# Reshaping a nanobody against a four-helix bundle protein

The starting design is a nanobody of 122 residues that has no well-defined predicted position on its target, a four-helix bundle protein. All structures and effects on binding described here are a prediction model's estimates, not measurements.

Target sequence: MPAVRSYRDLKVWQHAMDLTVVVYELTRSFPRDEQYGLTSQVRRSVVSVAANIAEGYGRSTKPAYLNFLRIAQGSLKETETHLILASRLSNCDEAVVTELLSQTDERGRMLRGLIVSLEAHTSH

Starting nanobody sequence: QVQLVESGGGLVQAGGSLRLSCAASGRLDPNQLFAWFRRAPGKEREFVAAISWGGRSTYYTDSVKGRFTISRDHAKNTVSLQMNSLRPEDTAVYYCAATRRFSFRAESFDSWGQGTRVTVSA

The predicted pose of the binder on its target:
């Protein structure tokens, strides 16, 4: 099968999608009274990570691409904040949050590496 | 309500490999997390690795990252732990467990196998 070059080939996008699935799995166990609170908030922020990577990849200019990648960085930090809060509110185990924060750190470094690479090609 | 049966333990020299298998039967829930725990002599059970029901999300304790691989065979309802580059410190009884909570704490797991012994000689 021939390869199709798209945002779906990007490692940063693939890992953001994996994180999204994990967050959905985790939040299924959150208390029902968080349905429109923390559950909704963290699901929205984590979906935005992958969505903004894909949106940026589809832009015709490098500055536009970088803008969306930086928005994705912000969404990743928002997700991290919600996970820490979930642990402090006892909606999930601290050990689970520690593992997920390790994953968000790895993905954050990967996303930053892409941004730095693109900035290097833009500047002298 | 999930019944779990481990196999594949044994004696192996340091640097060697073993593959553990866990056959799951009974009522499987899309939200279940399957995990391997181990208990070394004189120690409490510790989390080793976990995989979600769909096999898309995997988790590892730091000491086994890069050496162990957890996987799931969807058609056979088995969860496997491929253990490479084994060390004497990996000597333990290995347990398969399942939970509907997203947790790495042993007390959150409600289904357990009887365990399979892994011995790694120097």
């Amino acid at each position: 099968m021939p390869a199709v070059r798209s945002y779906r080939d990007l490692k940063v996008w693939q890992h953001a999608m994996d994180l999204t699935v994990v967050v959905y799995e985790l939040t299924r166990s959150f208390p029902r009274d968080e349905q429109y609170g923390l559950t909704s908030q963290v699901r929205r922020s984590v979906v935005s990570v992958a969505a903004n990577i894909a949106e940026g990849y589809g832009r015709s200019t490098k500055p536009a691409y970088l803008n969306f990648l930086r928005i994705a960085q912000g969404s990743l930090k928002e997700t991290e904040t919600h996970l820490i809060l979930a642990s402090r509110l006892s909606n999930c185990d601290e050990a689970v949050v520690t593992e997920l924060l390790s994953q968000t750190d790895e993905r954050g470094r990967m996303l930053r590496g892409l941004i730095v690479s693109l900035e290097a090609h833009t500047s002298h | 309500q999930v019944q779990l049966v481990e196999s594949g333990g044994g004696l192996v020299q340091a640097g060697g490999s073993l593959r553990l298998s866990c056959a799951a039967s009974g009522r499987l829930d899309p939200n279940q997390l399957f995990a391997w725990f181990r208990r070394a002599p004189g120690k409490e059970r510790e989390f080793v690795a976990a995989i979600s029901w769909g096999g898309r999300s995997t988790y590892y304790t730091d000491s086994v990252k890069g050496r162990f691989t957890i996987s799931r065979d969807h058609a056979k309802n088995t969860v496997s732990l491929q253990m490479n580059s084994l060390r004497p410190e990996d000597t333990a009884v290995y347990y398969c467990a399942a939970t509907r909570r997203f947790s790495f704490r042993a007390e959150s797991f409600d289904s357990w196998g009887q365990g399979t012994r892994v011995t790694v000689s120097a």

Residues are numbered sequentially along each chain, without an antibody numbering scheme. Every edit is made in the binder, and each trial is compared with the baseline, the best design up to that point.

## Trial 1: R105E

With R105E, predicted binding goes down. The edit reverses a charge in CDR3, the binder's third recognition loop, by replacing arginine with glutamate. Neither version can be placed reliably on the target, so no contacts explain the decline. The starting design remains the baseline.

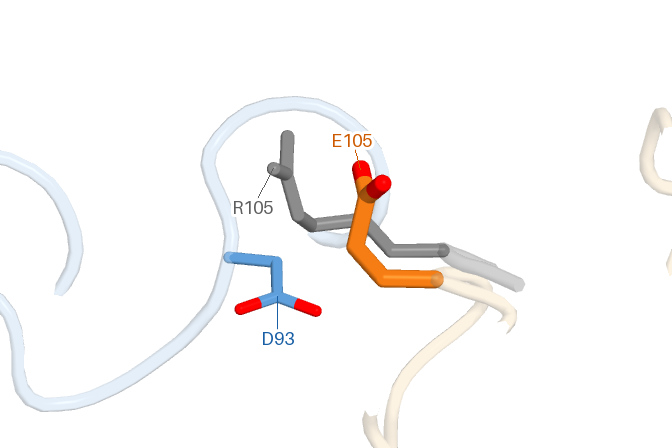
R105E near target D93, with the old side chain in gray, the new one in orange and the target in blue. These views use one predicted model apiece and draw its polar contacts as dashes; the text goes by what most predictions agree on, which may be fewer bonds.

## Trial 2: Y59F and F102I

If the binder is given Y59F and F102I, it is expected to bind the target far better. A defined pose now appears. In CDR2, F59 lacks the hydroxyl of the former tyrosine and rests against target V22, E99 and L100. In CDR3, the branched I102 replaces an aromatic ring and fits against target E25, L26 and V96.

Both side chains plausibly cover nonpolar surface on the helices, although this trial cannot divide the credit between them. Both edits enter the baseline.

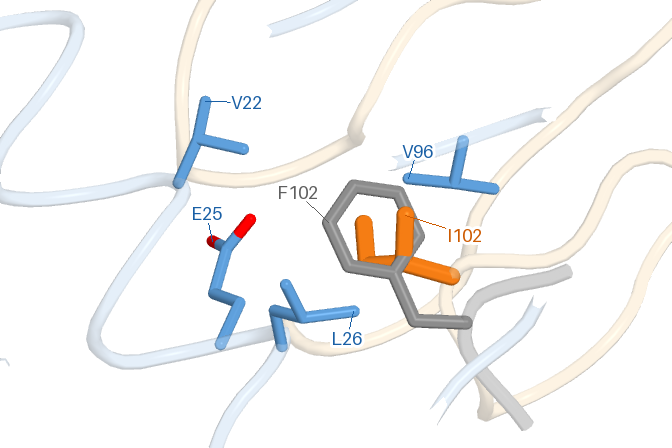
F102I with target V22, E25, L26 and V96.

## Trial 3: S57I

The prediction for S57I places it below the baseline. In CDR2, the small, polar S57 only grazes target D18 and V22, whereas isoleucine presses against both and against L19, and the pose shifts.

Binder N31, R56 and I102 gain contacts with target E25, Q14 and V22, respectively. However, hydrogen bonds disappear between binder N31 and target R28, and from binder S103 and the F104 backbone to target D93. The added packing seems a poor exchange for these polar anchors, and the edit is dropped.

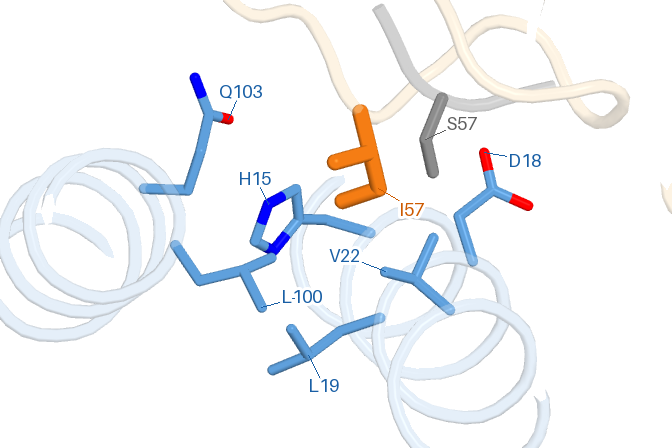
S57I among target residues including D18, L19 and V22.

## Trial 4: N31S

For the N31S variant, the computed affinity holds roughly steady. In CDR1, N31 lies against target R28 and hydrogen-bonds to it, while the shorter serine hardly reaches it. This suggests that the bond contributes little by itself, and that its loss alone does not explain trial 3. The baseline keeps N31.

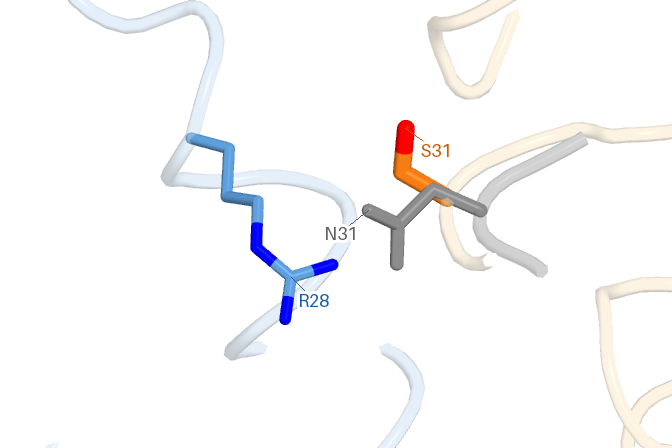
N31S beside target R28.

## Trial 5: F59D

Due to F59D, the modelled interaction is severely undermined. The phenyl ring that lies on target V22, E99 and L100 gives way to a short, acidic side chain, and the binder no longer has a reliable pose. Aspartate probably covers the nonpolar surface poorly and may also repel target E99. F59 is retained.

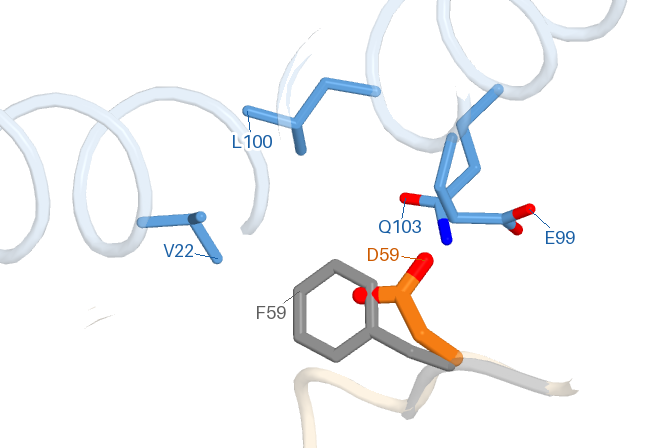
F59D laid onto the earlier design's pose, with target V22, E99, L100 and Q103.

## Trial 6: R56P

In the R56P variant, predicted recognition of the target is better. The flexible arginine in CDR2 makes no consistent contact, whereas proline settles against target D18 and V21. Binder S52 also gains a hydrogen bond to target E25.

Proline offers a compact nonpolar ring and restricts the backbone, so the gain may reflect both direct packing and a more ordered loop. R56P is carried forward.

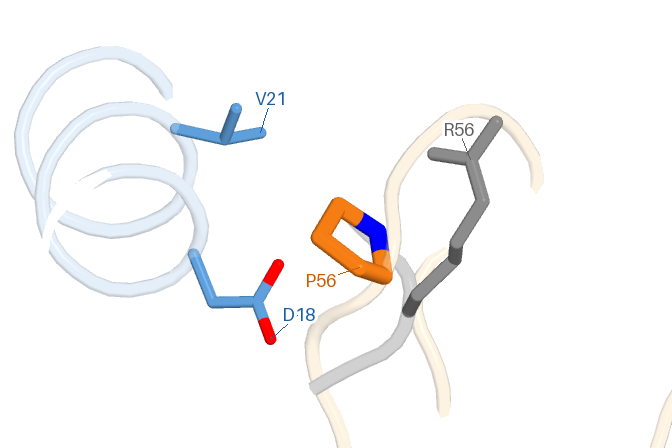
R56P with target D18 and V21.

## Trial 7: T58L

With T58L, predicted binding goes up. This CDR2 position hydrogen-bonds to target Q103 through its backbone, and the bond survives the change from threonine to leucine. The new side chain adds no target contact, and the bond between binder S52 and target E25 is lost, so the contacts do not account for the improvement. T58L joins the baseline.

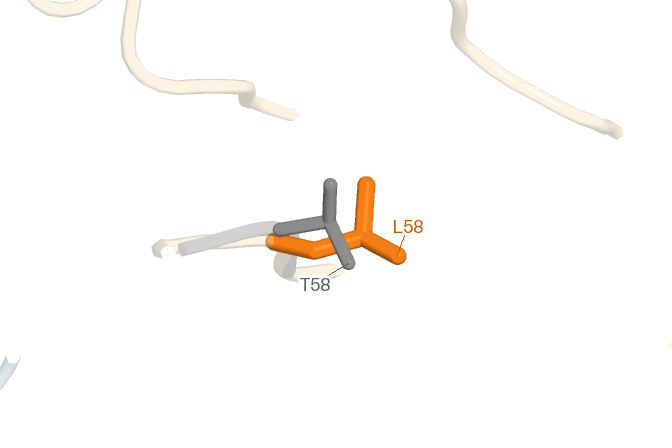
T58L, with no target residue close enough to be drawn.

## Trial 8: F104L

If the binder is given F104L, it is expected to bind far worse. In CDR3, F104 spans target A95, V96 and E99, and its backbone hydrogen-bonds to target D93. Leucine preserves all of these contacts except that with E99. Elsewhere, binder F59 picks up target V96, while binder N31 stops packing against target R28.

The penalty is large for so modest a rearrangement, which suggests that the broad, flat ring provides a fit that hydrophobicity alone cannot. F104 stays.

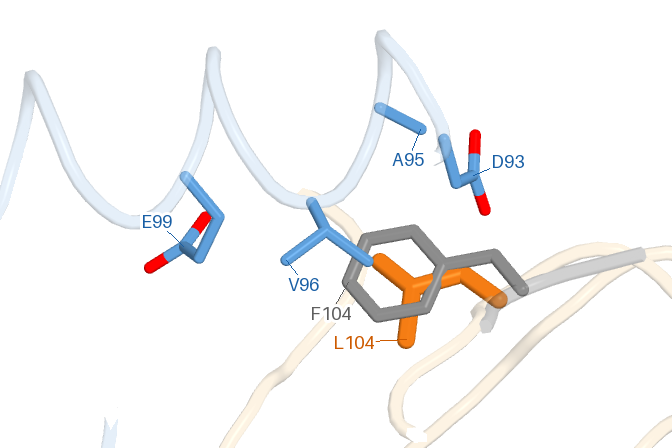
F104L with target D93, A95, V96 and E99.

## Trial 9: S57Y and R105Y

The prediction for S57Y with R105Y places the pair far below the baseline. In the current baseline, binder S57 hydrogen-bonds to target E25, and binder R105 rests against the oppositely charged target D93. With tyrosine at both positions, no dependable pose emerges.

Crowding at position 57 would agree with trial 3, but removing the positive charge beside target D93 could also matter. Neither edit is kept.

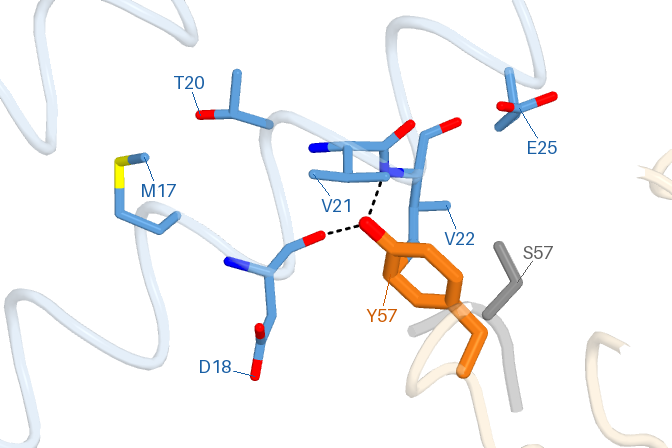
S57Y among target residues including D18, V21, V22 and E25.

## Trial 10: F59K

For the F59K variant, the computed affinity declines sharply. Binder F59 sits against target E99 and L100 in the baseline, and with lysine the binder's placement becomes uncertain. Although lysine could in principle pair with E99, both a positive and a negative residue have now fared badly here. The site appears to favor nonpolar packing over charge, and the baseline is unchanged.

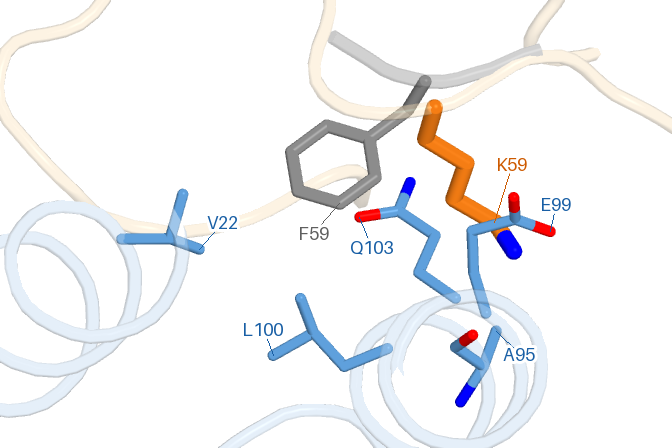
F59K laid onto the earlier design's pose, with target V22, A95, E99, L100 and Q103.

## Trial 11: N31W and S57V

Due to N31W and S57V, the modelled interaction is greatly weakened. Binder W31 still leans on target R28 but lacks asparagine's hydrogen bond. Binder V57 touches target V22 in place of serine's bond to target E25, and the pose shifts.

As in trial 3, a branched nonpolar residue at position 57 accompanies a displaced binder. The bulky tryptophan may contribute too, since tolerance of serine at position 31 says little about a large ring. Both edits are discarded.

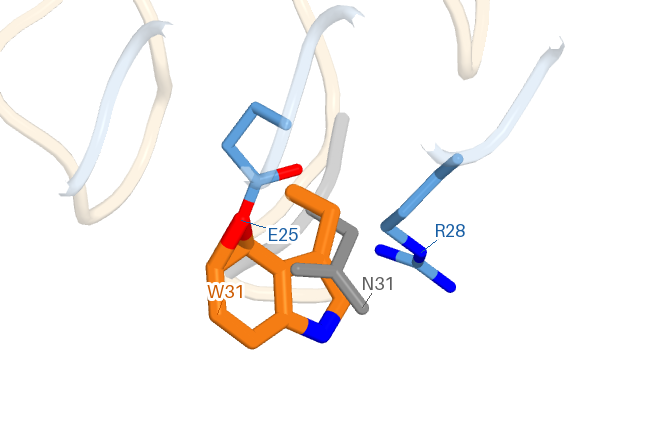
N31W with target E25 and R28.

## Trial 12: I102R and S103N

In the variant with I102R and S103N, predicted recognition is far poorer. In the baseline, these CDR3 neighbors have different roles: I102 nestles against target E25, L26 and V96, while S103 hydrogen-bonds to target D93. The variant has no settled pose.

Arginine may be ill suited to the partly nonpolar patch, and the longer asparagine may disturb the geometry at D93. The two effects cannot be separated, and neither edit is adopted.

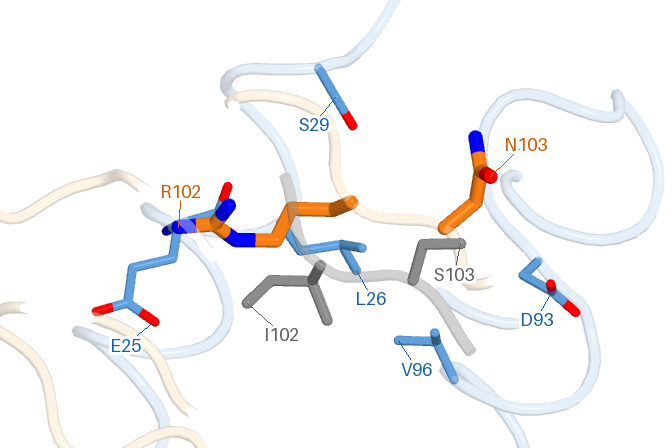
I102R and S103N with target E25, L26, S29, D93 and V96.

## Trial 13: L58T and F59Y

With L58T and F59Y, which restore two starting residues, predicted binding goes down steeply. The baseline has a backbone bond from binder L58 to target Q103 and holds F59 against target E99 and L100, but the variant cannot be positioned with confidence.

This variant differs from the well-placed design of trial 6 only by tyrosine at position 59, which singles out the added hydroxyl. That group may crowd the interface or be buried without a partner. L58 and F59 remain.

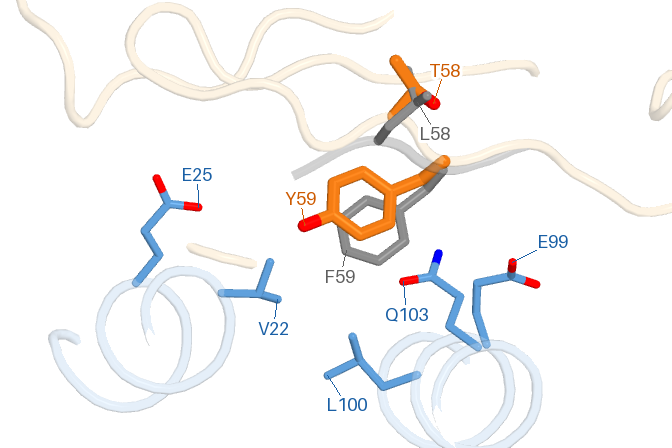
L58T and F59Y laid onto the earlier design's pose, with target V22, E25, E99, L100 and Q103.

## Trial 14: R100I

If the binder is given R100I, it is expected to bind worse. In CDR3, R100 has no persistent contact with the target, and isoleucine merely brushes target R28. These contacts leave the decline unexplained, though an effect on loop shape or overall charge is possible. R100 is kept.

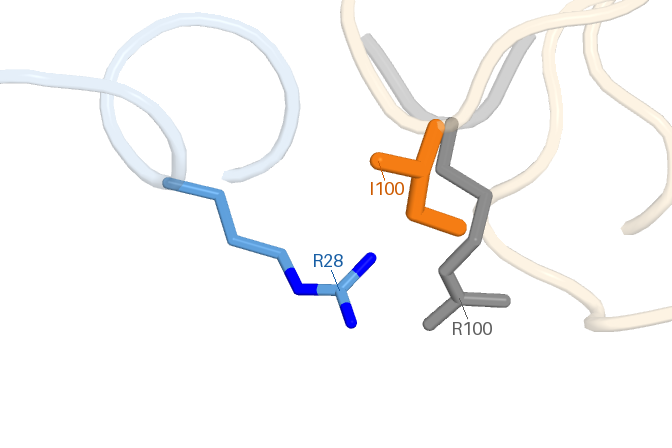
R100I near target R28.

## Trial 15: F104H

The prediction for F104H places it far below the baseline. Histidine still meets target A95 and V96, but loses both the packing against target E99 and the backbone bond to target D93. Its smaller, more polar ring shares the loss of E99 with leucine in trial 8, suggesting that the site needs phenylalanine's combination of reach and nonpolar surface. The edit is not retained.

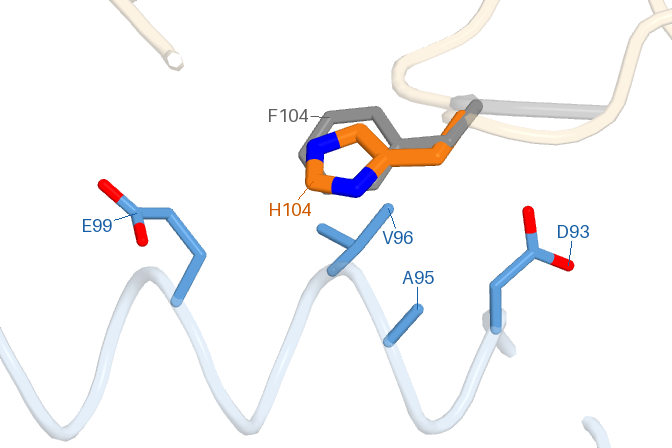
F104H with target D93, A95, V96 and E99.

## The resulting design and the target's preferences

The best design is the one reached in trial 7, carrying R56P, T58L, Y59F and F102I. It has a confidently modelled interface and is predicted to bind far better than the starting nanobody.

Final sequence: QVQLVESGGGLVQAGGSLRLSCAASGRLDPNQLFAWFRRAPGKEREFVAAISWGGPSLFYTDSVKGRFTISRDHAKNTVSLQMNSLRPEDTAVYYCAATRRISFRAESFDSWGQGTRVTVSA

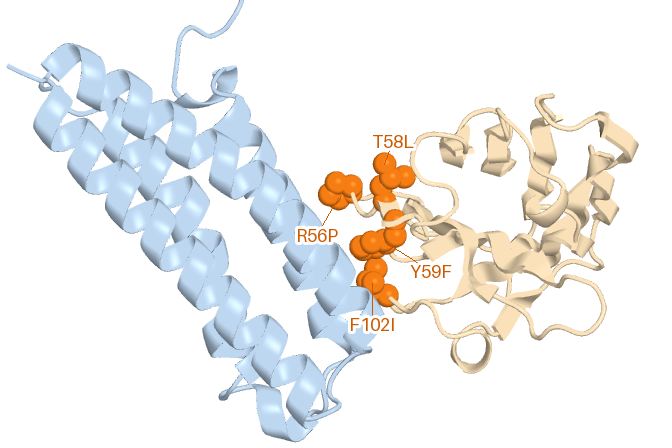
The whole final complex, with the target in pale blue, the binder in pale orange and the side chains that differ from the start as orange spheres.

The predictions favor a binder whose CDR2 and CDR3 cover the nonpolar parts of the target's helices. The clearest preferences are for phenylalanine at binder position 59, against target E99 and L100, and at position 104, against target A95, V96 and E99. The aliphatic I102 adds packing on target E25, L26 and V96, although it is never tested alone. Proline is favored at binder position 56, beside target D18 and V21, and leucine at 58, for reasons the contacts do not reveal.

Polar contacts surround this packing. Binder S57 hydrogen-bonds to target E25, while binder S103, R105 and the F104 backbone converge on target D93. In the binder's framework, K65 forms a salt bridge with target E99, and D62 brings a like charge close to that same residue, but neither is tested. The bond from binder N31 to target R28 appears dispensable.

The predictions disfavor a charge or an added hydroxyl at binder position 59, leucine or histidine at 104, and isoleucine at 57 or 100. With less certainty, since the evidence comes largely from paired edits, they favor keeping small polar residues at 57 and 103, a nonpolar residue at 102 and arginine at 105.